User: The target is the ferrous iron transporter FeoA-like domain-containing protein from Methanocalculus, possibly one domain of a longer chain. Target sequence: MSPPDPLPIPLDTVITGEKARVVSVRAKGQLRKRLLEMGIIPGAIIESIRVAPLGDPVEFRVKGYNLSIRKGDASCIEVVMEVE
The binder is a 124-residue nanobody, numbered sequentially along the chain rather than by an antibody scheme. Starting binder sequence: QVQLQESGGGLEQAGDSLRLSCAASGLTENIKYAGWFRQAPGKEREFVAYIVSYSDYTYYTNSVKGRFTISRDNAKNTVYLQMNSLKPEDTAVYYCARATRFFSRDGLDGFDYWGQGTQVTVSS

Backbone model:
């Protein structure tokens, strides 16, 4: 019996310390281009590392390097929680 | 203590519109997500839509995309489901739900509070 498919969530709601897999990037224009160039593409694994002291931006790890993304931009990145 | 009450259900014709409401009372926790589910006779409860309580992010099951819109009014502790272009396949009891925690790997369906349901019947 298969488990139900996980619901997609926006990347900014991924709990610190958890990993998620990118499903789609809803961003358009230059933001979309920049995100894709940074390796944020369908299938990529992103780990939420920490939230800045003022609550924004959020630091993520992608392909072994860290990057900071504002919550508004991260909300354009649709993910599913990574199952181990 | 916490109560969710759906309202707005009824009998509609195919192609009509209907708006459901879900008012919350007794809620003392920060809500992360609000959602709608439905259960047709003889079937398991299925996900319809959810909204993040503090942003405009929404997600819909494929069968309702472009026809249903979830929205919220945080001042009224109320969540809405606008259902346009209704089909007989939308016939079900509709339940609203609220989640108090962000989804995690161990709790992917994370909704903690549920309403009692409101019937929507769509005839052809």
């Amino acid at each position: 019996m298969s488990p139900p498919d996980p619901l997609p969530i926006p990347l900014d709601t991924v709990i610190t310390g958890e990993k998620a897999r990118v499903v789609s990037v809803r961003a358009k224009g230059q933001l979309r281009k920049r995100l894709l160039e940074m390796g944020i593409i369908p299938g990529a694994i992103i780990e939420s590392i920490r939230v800045a002291p003022l609550g924004d931006p959020v630091e993520f790890r992608v392909k072994g390097y860290n990057l900071s993304i504002r919550k508004g931009d991260a909300s354009c990145i649709e993910v599913v929680m990574e199952v181990e | 203590q916490v109560q969710l009450q759906e309202s707005g259900g009824g009998l509609e014709q195919a192609g009509d519109s209907l708006r459901l409401s879900c008012a919350a009372s007794g809620l003392t926790e920060n809500i992360k997500y609000a959602g709608w589910f439905r259960q047709a006779p003889g079937k398991e409860r299925e996900f319809v839509a959810y909204i993040v309580s503090y942003s405009d992010y929404t997600y819909y099951t494929n069968s309702v995309k472009g026809r249903f819109t979830i929205s919220r009014d945080n001042a009224k502790n109320t969540v809405y489901l606008q259902m346009n272009s209704l089909k007989p396949e939308d016939t079900a009891v509709y339940y609203c739900a609220r989640a108090t925690r962000f989804f995690s790997r161990d709790g992917l369906d994370g909704f903690d509070y549920w309403g009692q349901g409101t019937q929507v019947t769509v005839s052809s």
What is this target, and where does the nanobody sit on it?

Expert: FeoA-type proteins are small and associated with ferrous iron uptake in microbes. Everything said here about structure or binding is computed; none of it has been measured. In the model, the nanobody covers a greasy loop of the target, P4 to P10, along with neighbouring T13, V14 and I15. Charged target residues lie around it: D5, E18, R26 and E78.

From the binder's side, Y50 and Y59 in CDR2 and F47 in the framework pack on target L7. Y50 also H-bonds to the backbone of P8, which Y59 packs against. Y57 packs on target I9, P10, R26 and E78 and H-bonds to E78, V52 packs on P10, and T58 makes a backbone H-bond to R26. In CDR1, Y33 H-bonds to T13. In CDR3, F102 packs on T13 and I15, F103 packs on L7 and I9, and R105 forms a salt bridge with E18.

User: Take N30S with F103P. N30, in CDR1, has no steady contact with the target, while F103 packs on target L7 and I9. If this variant were made, would it lose grip on the target?

Expert: Yes, its grip is predicted to loosen, and by a lot, so the starting design stays the current lead. The model finds no trustworthy placement for the variant, so no new contacts can be read for S30 or P103. Proline is smaller than phenylalanine and not aromatic, which may cost packing on the loop, but the pair doesn't show which substitution does the harm.

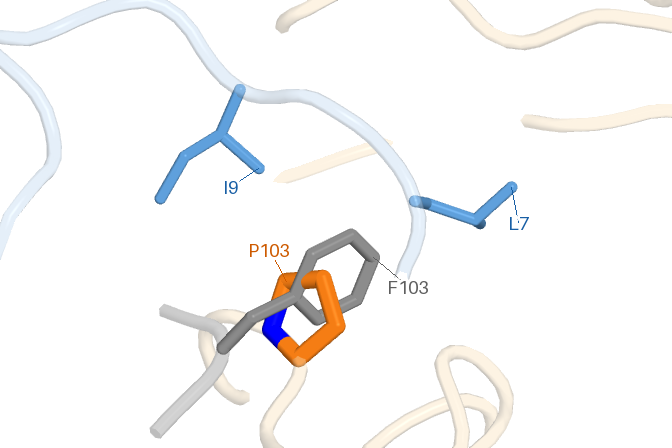
Close-up of F103P, with the variant laid onto the earlier design's pose: old side chain gray, new one orange, target residues L7 and I9 blue. Throughout, dashed lines are the polar contacts of just the one model drawn; only those that persist from model to model count as bonds in the text.

User: Now F102Y with F103P, again on the starting design. F102 packs on target T13 and I15, and F103 on L7 and I9. Would one anticipate this variant to bind the target less well than the current lead?

Expert: No; much better binding is predicted, and this variant becomes the current lead. The pose shifts. Y102 now packs on target I9, V14, I15, E18 and M81, and H-bonds to both E18 and the backbone of I15. P103 still packs on L7 and I9. Elsewhere in CDR3, binder R101 gains a salt bridge with E18, and R105 now pairs with D5. A likely reason is the better match of positive binder charges to acidic target residues, though the two substitutions can't be credited separately.

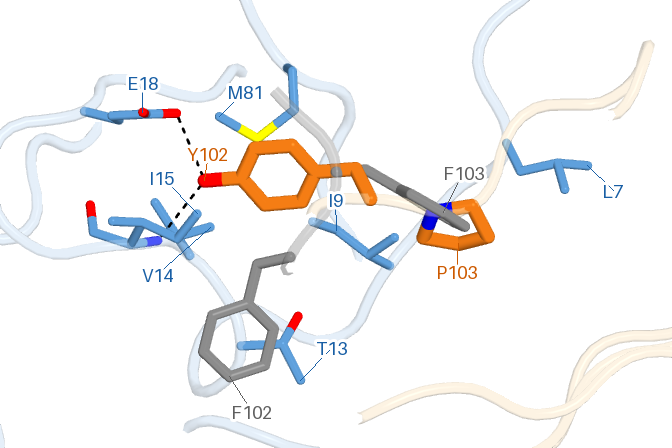
Close-up of F102Y and F103P, with the old binder laid onto the new pose and target residues L7, I9, T13, V14, I15, E18 and M81 drawn.

User: Next, Y50F with Y59Q, both in CDR2. Y50 packs on target L7 and H-bonds to the backbone of P8; Y59 packs on L7 and P8. If we introduced these, should we expect the binder to improve?

Expert: No, expect a steep decline; the current lead is unchanged. The model gives no dependable pose, so the contacts of F50 and Q59 are unknown. Y50F removes the hydroxyl that can H-bond, and Y59Q puts a polar side chain where an aromatic ring met a greasy surface. Either could plausibly hurt.

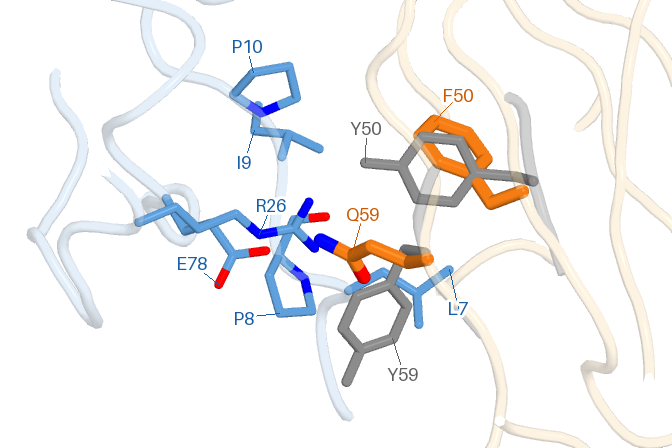
Close-up of Y59Q and Y50F, with the variant laid onto the earlier design's pose and target residues L7, P8, I9, P10, R26 and E78 drawn.

User: What about Y59L with Y102F? Y59 packs on target L7 and P8. Y102 packs on I9, V14, I15, E18 and M81, and H-bonds to E18 and the backbone of I15. What does this pair do to the strength of the complex?

Expert: Nothing notable, by prediction, so the current lead is kept. L59 still packs on target L7 but not on P8. F102 loses both H-bonds and packs on P6, M81 and V83 instead. Binder K32 gains an H-bond to the backbone of T13 and Y33 packs on I9, while Y57 no longer packs on R26. Both new side chains are hydrophobic, which probably suits this greasy surface. The result also warns against treating the H-bonds of Y102 as indispensable.

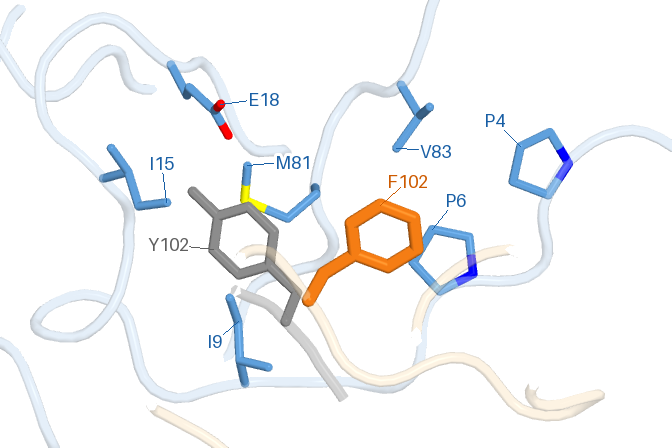
Close-up of Y102F, with target residues P4, P6, I9, I15, E18, M81 and V83 drawn.

User: Consider Y57F with S104T. In the current lead, Y57 packs on target P10, R26 and E78 and H-bonds to E78; S104, in CDR3, only grazes L7. Comment on whether this pair favours or disfavours binding to the target.

Expert: It is predicted to favour binding, by a clear margin, and it becomes the current lead. F57 keeps the packing on target P10, R26 and E78 but gives up the H-bond to E78. T104 lightly brushes P4, D5, P6 and L7. One inference is that burying a tyrosine hydroxyl carries a cost that phenylalanine avoids, but the gain may equally owe something to T104.

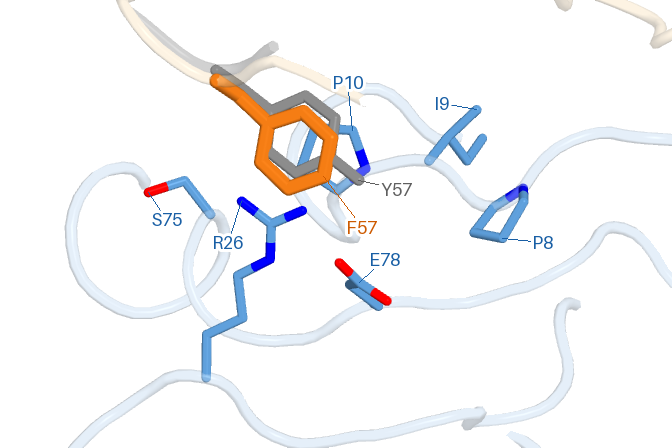
Close-up of Y57F, with target residues P8, I9, P10, R26, S75 and E78 drawn.

User: Further along CDR3, take D106T with G107S. D106 has only a glancing contact with target D5, and G107 has none that is steady. If these went into the binder, would the complex with the target be more or less stable?

Expert: Much less stable, according to the prediction, so the current lead stands. Locally there is more contact: T106 skims target P4, D5 and P6, and S107 packs on L7. Elsewhere, Y33 and V52 stop packing on T13, and R101 stops packing on I15. Replacing glycine may cost the loop some flexibility, but the contacts alone don't account for so large a drop.

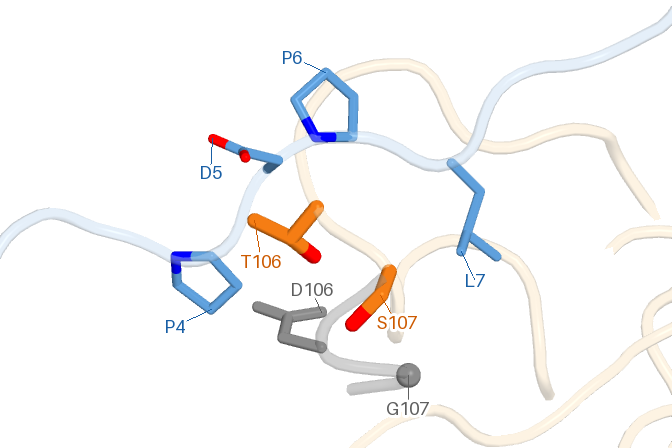
Close-up of D106T and G107S, with the old binder laid onto the new pose and target residues P4, D5, P6 and L7 drawn.

User: Then Y33W with Y54R. Y33 H-bonds to target T13 and packs on it; Y54, in CDR2, lightly touches D12 and T13. If this variant were made, would it lose grip on the target?

Expert: Yes, its grip is expected to loosen, and the current lead remains. W33 packs on target I9, P10 and T13 but no longer H-bonds to T13. R54 makes no steady contact, and R101 stops packing on I15. Tryptophan's larger ring brings more packing, yet it lacks tyrosine's hydroxyl, which may be part of the loss.

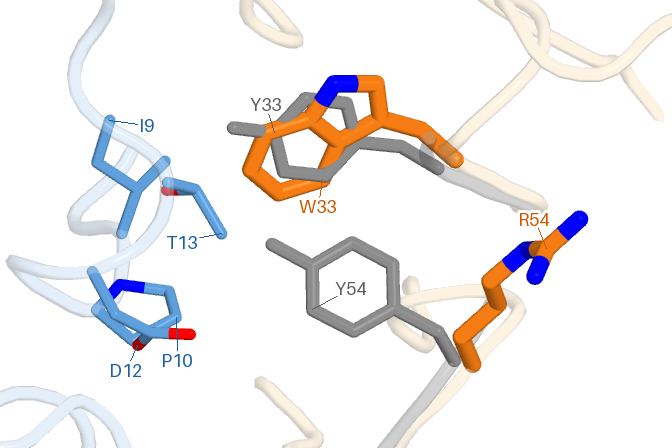
Close-up of Y33W and Y54R, with target residues I9, P10, D12 and T13 drawn.

User: Consider F57Y with R105T. F57 packs on target P10, R26 and E78. R105 packs on D5 and L7 and shares a backbone-to-backbone H-bond with D5. Would one anticipate this variant to bind the target less well than the current lead?

Expert: Yes, the model predicts weaker binding, and the lead doesn't change. Y57 adds packing on target I9 and an H-bond to E78. T105 keeps the contacts R105 had and adds a side-chain H-bond to the backbone of D5. D106 now packs on P4, while R101 leaves I15. So the visible contacts mostly improve while the prediction worsens. Losing arginine's positive charge beside acidic D5 is one possible reason.

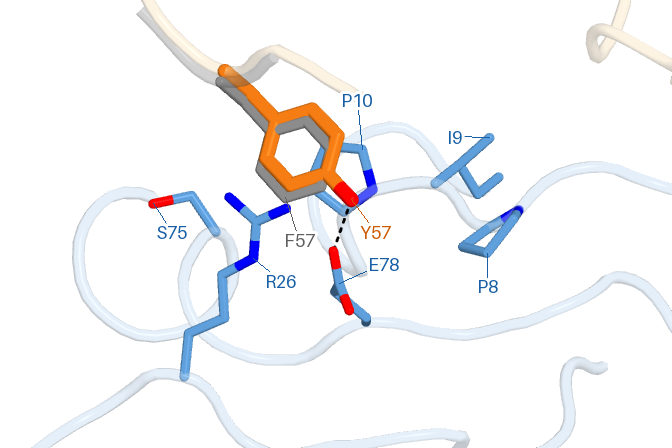
Close-up of F57Y, with target residues P8, I9, P10, R26, S75 and E78 drawn.

User: Now Y102K with D106T. Y102 has the same broad packing and two H-bonds as before, and D106 only grazes target D5. If we introduced these, should we expect the binder to improve?

Expert: No, expect a large decline; the current lead holds. K102 forms a salt bridge with target E18, H-bonds to the backbone of T13 and packs on I9 and M81, but it leaves V14 and I15. T106 has no steady contact. Y33 loses its H-bond and packing on T13, and V52 its packing there. A likely factor is that lysine's charge finds a partner but can't replace an aromatic ring on a greasy patch.

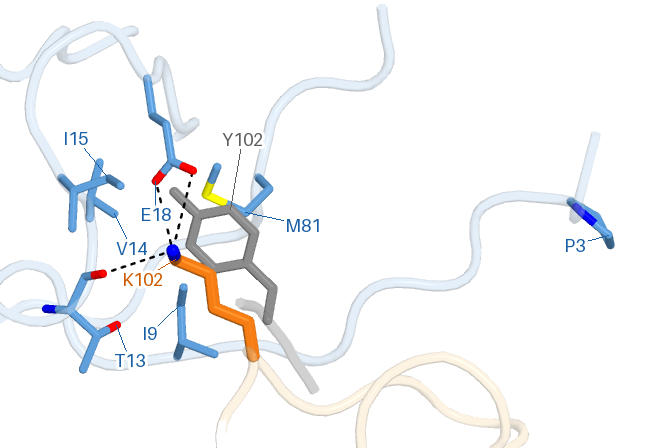
Close-up of Y102K in the variant with D106T, with target residues P3, I9, T13, V14, I15, E18 and M81 drawn.

User: What if Y102K comes with F57Y instead? F57 packs on target P10, R26 and E78, and Y102 bridges I9, V14, I15, E18 and M81. What does this pair do to the strength of the complex?

Expert: It weakens it greatly, by prediction, so the current lead is retained. Y57 again reaches target I9 and H-bonds to E78, and K102 makes the same contacts as in the previous variant. But R101 loses both its salt bridge with E18 and its packing on I15, and V52 leaves T13. Two positive side chains, K102 and R101, may be competing for the same acidic residue.

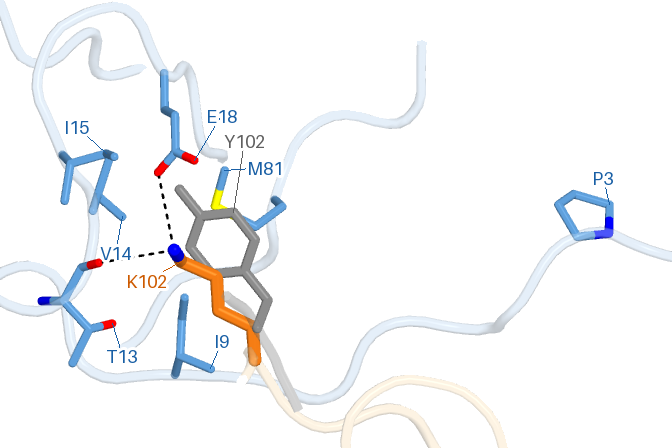
Close-up of Y102K in the variant with F57Y, with target residues P3, I9, T13, V14, I15, E18 and M81 drawn.

User: And Y102K with K32I? K32, in CDR1, barely reaches target T13, while Y102 has its usual packing and H-bonds. Comment on whether this pair favours or disfavours binding to the target.

Expert: It is predicted to disfavour binding, plainly though less severely than the previous pair, and the current lead stays. I32 has no steady contact. K102 keeps a salt bridge with target E18 but packs only on M81, and Y33 gains packing on I9. The lost aromatic packing at 102 again offers a reasonable explanation.

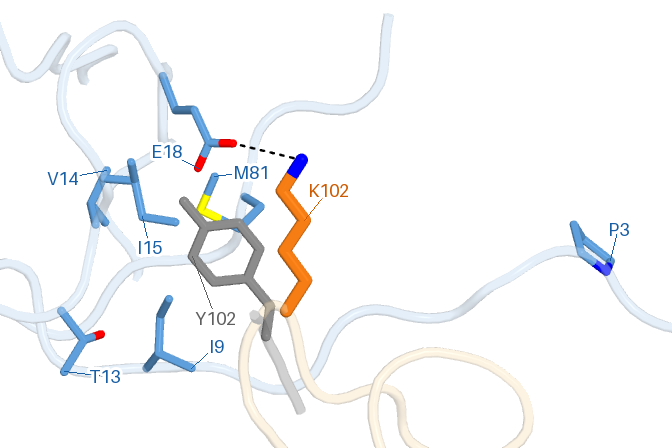
Close-up of Y102K in the variant with K32I, with target residues P3, I9, T13, V14, I15, E18 and M81 drawn.

User: Back in CDR2, take Y50S with Y54N. Y50 packs on target L7 and H-bonds to the backbone of P8; Y54 lightly touches D12 and T13. If these went into the binder, would the complex with the target be more or less stable?

Expert: Far less stable, on the prediction, so the lead is unaltered. Neither S50 nor N54 has a steady contact, and the pose shifts. F111 gains packing on target L7, but Y33 and V52 leave T13 and R101 leaves I15. Serine is probably too small to fill tyrosine's place against L7.

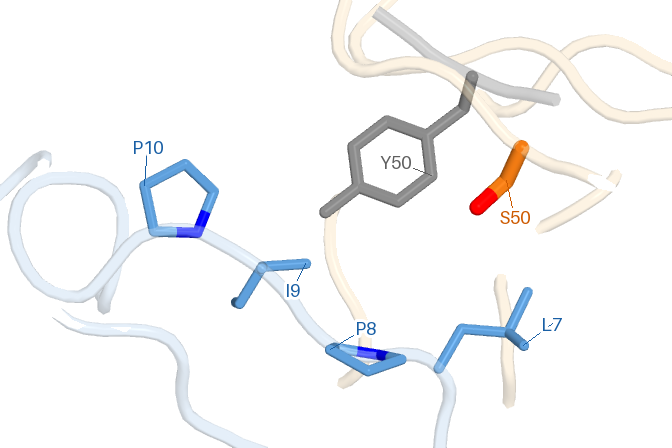
Close-up of Y50S, with target residues L7, P8, I9 and P10 drawn.

User: Try Y59Q with P103Y. Y59 packs on target L7 and P8. P103 packs on L7 and I9 and shares a backbone-to-backbone H-bond with L7. If this variant were made, would it lose grip on the target?

Expert: Yes, a severe loss of grip is predicted, and the current lead persists. No reliable pose emerges, so the new contacts can't be described. Glutamine's polarity fits poorly with L7 and P8, and tyrosine is much bulkier than proline; the pair leaves their shares unresolved.

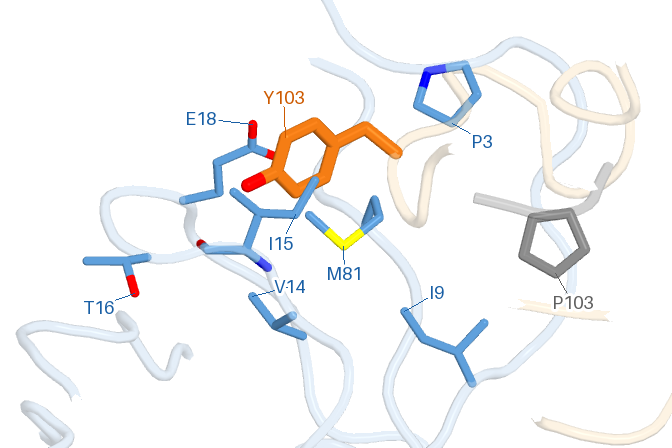
Close-up of P103Y, with the variant laid onto the earlier design's pose and target residues P3, I9, V14, I15, T16, E18 and M81 drawn.

User: Next is F57L with Y102V. F57 packs on target P10, R26 and E78; Y102 packs around I9, I15 and M81 and H-bonds to E18 and the I15 backbone. Would one anticipate this variant to bind the target less well than the current lead?

Expert: Yes, the prediction is for much weaker binding, leaving the lead in place. The model can't settle on a placement, so L57 and V102 have no readable contacts. Both substitutions replace an aromatic ring with a smaller aliphatic side chain, which probably gives up packing.

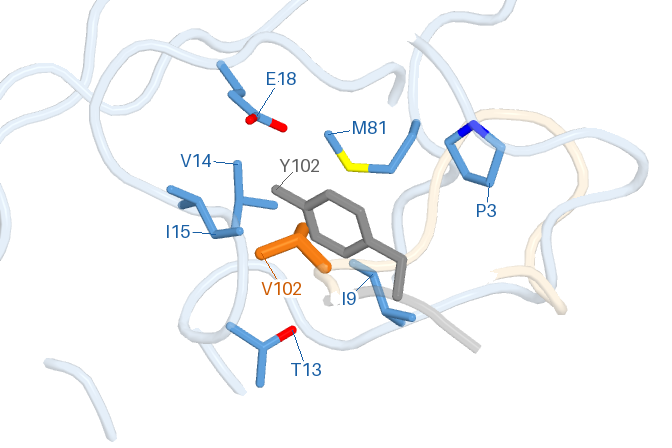
Close-up of Y102V, with the variant laid onto the earlier design's pose and target residues P3, I9, T13, V14, I15, E18 and M81 drawn.

User: How about F57L with Y54R? F57 has the packing just described, and Y54 only grazes target D12 and T13. If we introduced these, should we expect the binder to improve?

Expert: No, expect a sharp decline, with the current lead kept. Again the modelled pose is too uncertain to interpret. The loss of the ring at 57 is a plausible contributor, but R54 can't be cleared.

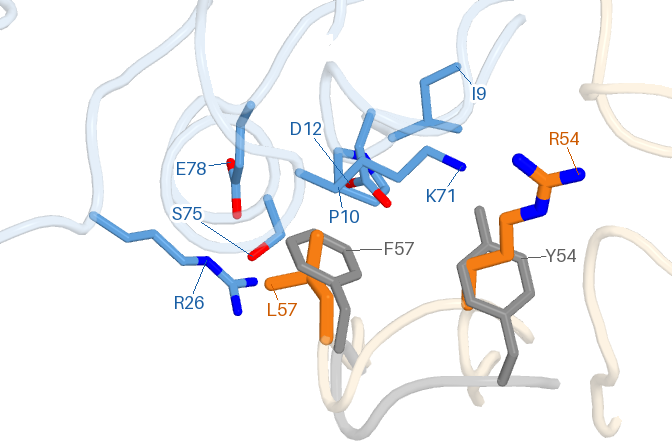
Close-up of F57L and Y54R, with the variant laid onto the earlier design's pose and target residues I9, P10, D12, R26, K71, S75 and E78 drawn.

User: Consider Y54D with Y59R. Y54 lightly touches target D12 and T13, and Y59 packs on L7 and P8. What does this pair do to the strength of the complex?

Expert: It weakens it severely, by prediction, so the lead doesn't move. R59 gains a salt bridge with target E78 and an H-bond to the backbone of P8, but it loses L7 and sits close to R26, which is also positive. D54 has no steady contact. Y33 trades T13 for I9, T58 loses its backbone H-bond to R26, and R101 leaves I15. Repulsion between R59 and R26 may offset the new salt bridge.

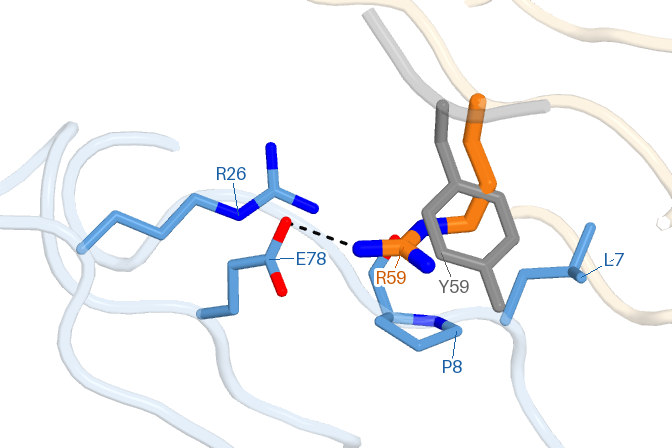
Close-up of Y59R, with target residues L7, P8, R26 and E78 drawn.

User: Take R101H with Y102H. R101 packs on target I15 and forms a salt bridge with E18; Y102 packs on I9, V14, I15, E18 and M81, with its two H-bonds. Comment on whether this pair favours or disfavours binding to the target.

Expert: It is predicted to disfavour binding, by a clear margin, and the lead is not replaced. H101 has no steady contact. H102 packs on target I9, T13 and M81 and still H-bonds to E18, but not to the I15 backbone. Y33 and V52 also stop packing on T13. Histidine is shorter than arginine and usually carries less positive charge, which could explain the lost salt bridge.

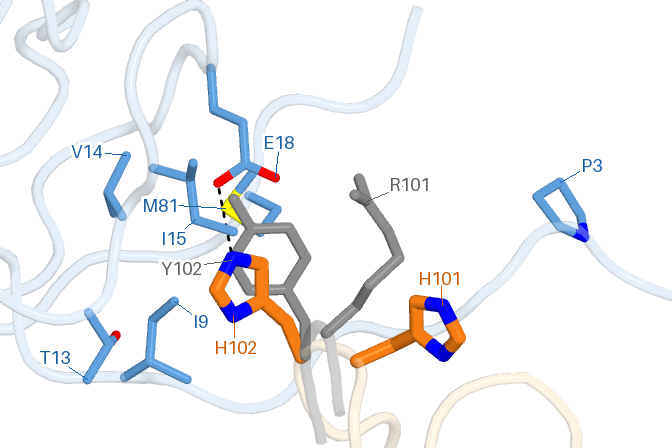
Close-up of Y102H and R101H, with target residues P3, I9, T13, V14, I15, E18 and M81 drawn.

User: Which design is best overall, and what does it carry?

Expert: The best is the starting nanobody with F102Y, F103P, Y57F and S104T, predicted to bind far better than the start. Final binder sequence: QVQLQESGGGLEQAGDSLRLSCAASGLTENIKYAGWFRQAPGKEREFVAYIVSYSDFTYYTNSVKGRFTISRDNAKNTVYLQMNSLKPEDTAVYYCARATRYPTRDGLDGFDYWGQGTQVTVSS

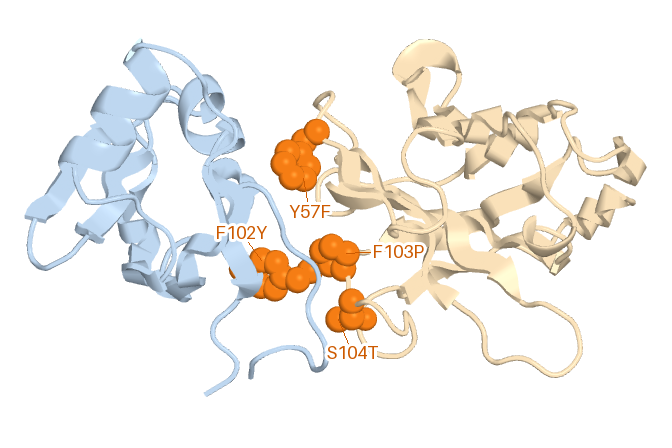
The whole final complex, with the target pale blue, the binder pale orange, and the side chains that differ from the start shown as orange spheres.

User: So what does this target want from a binder?

Expert: The predictions favor a mostly greasy, aromatic surface against the target's P4 to P10 loop, with positive charge placed near its acidic residues. At binder position 102, they favor a large aromatic side chain: tyrosine is in the best design, and phenylalanine holds level alongside Y59L. Lysine loses with every partner tried, despite its salt bridge with E18; valine and histidine also lose, each in a pair.

Position 57 calls for an aromatic ring. Phenylalanine looks preferable to tyrosine, though never in isolation, and leucine appears only in losing pairs. Position 59 wants a hydrophobic side chain, tyrosine or perhaps leucine, rather than glutamine or arginine. At 50, tyrosine both packs and H-bonds; phenylalanine and serine each fall in losing pairs. Y33 is worth keeping for its contact with T13. Proline at 103 suits the best design, but fails alongside N30S, so its context matters.

For charge, R101 facing E18 and R105 beside D5 are worth keeping, since the pairs that replace them lose. Avoid disturbing D106 and G107, even though they touch little themselves. Changes at Y54 also appear only in losing pairs, so its light contact is no licence to alter it. Because the substitutions came in pairs, these are leanings, not proven single effects.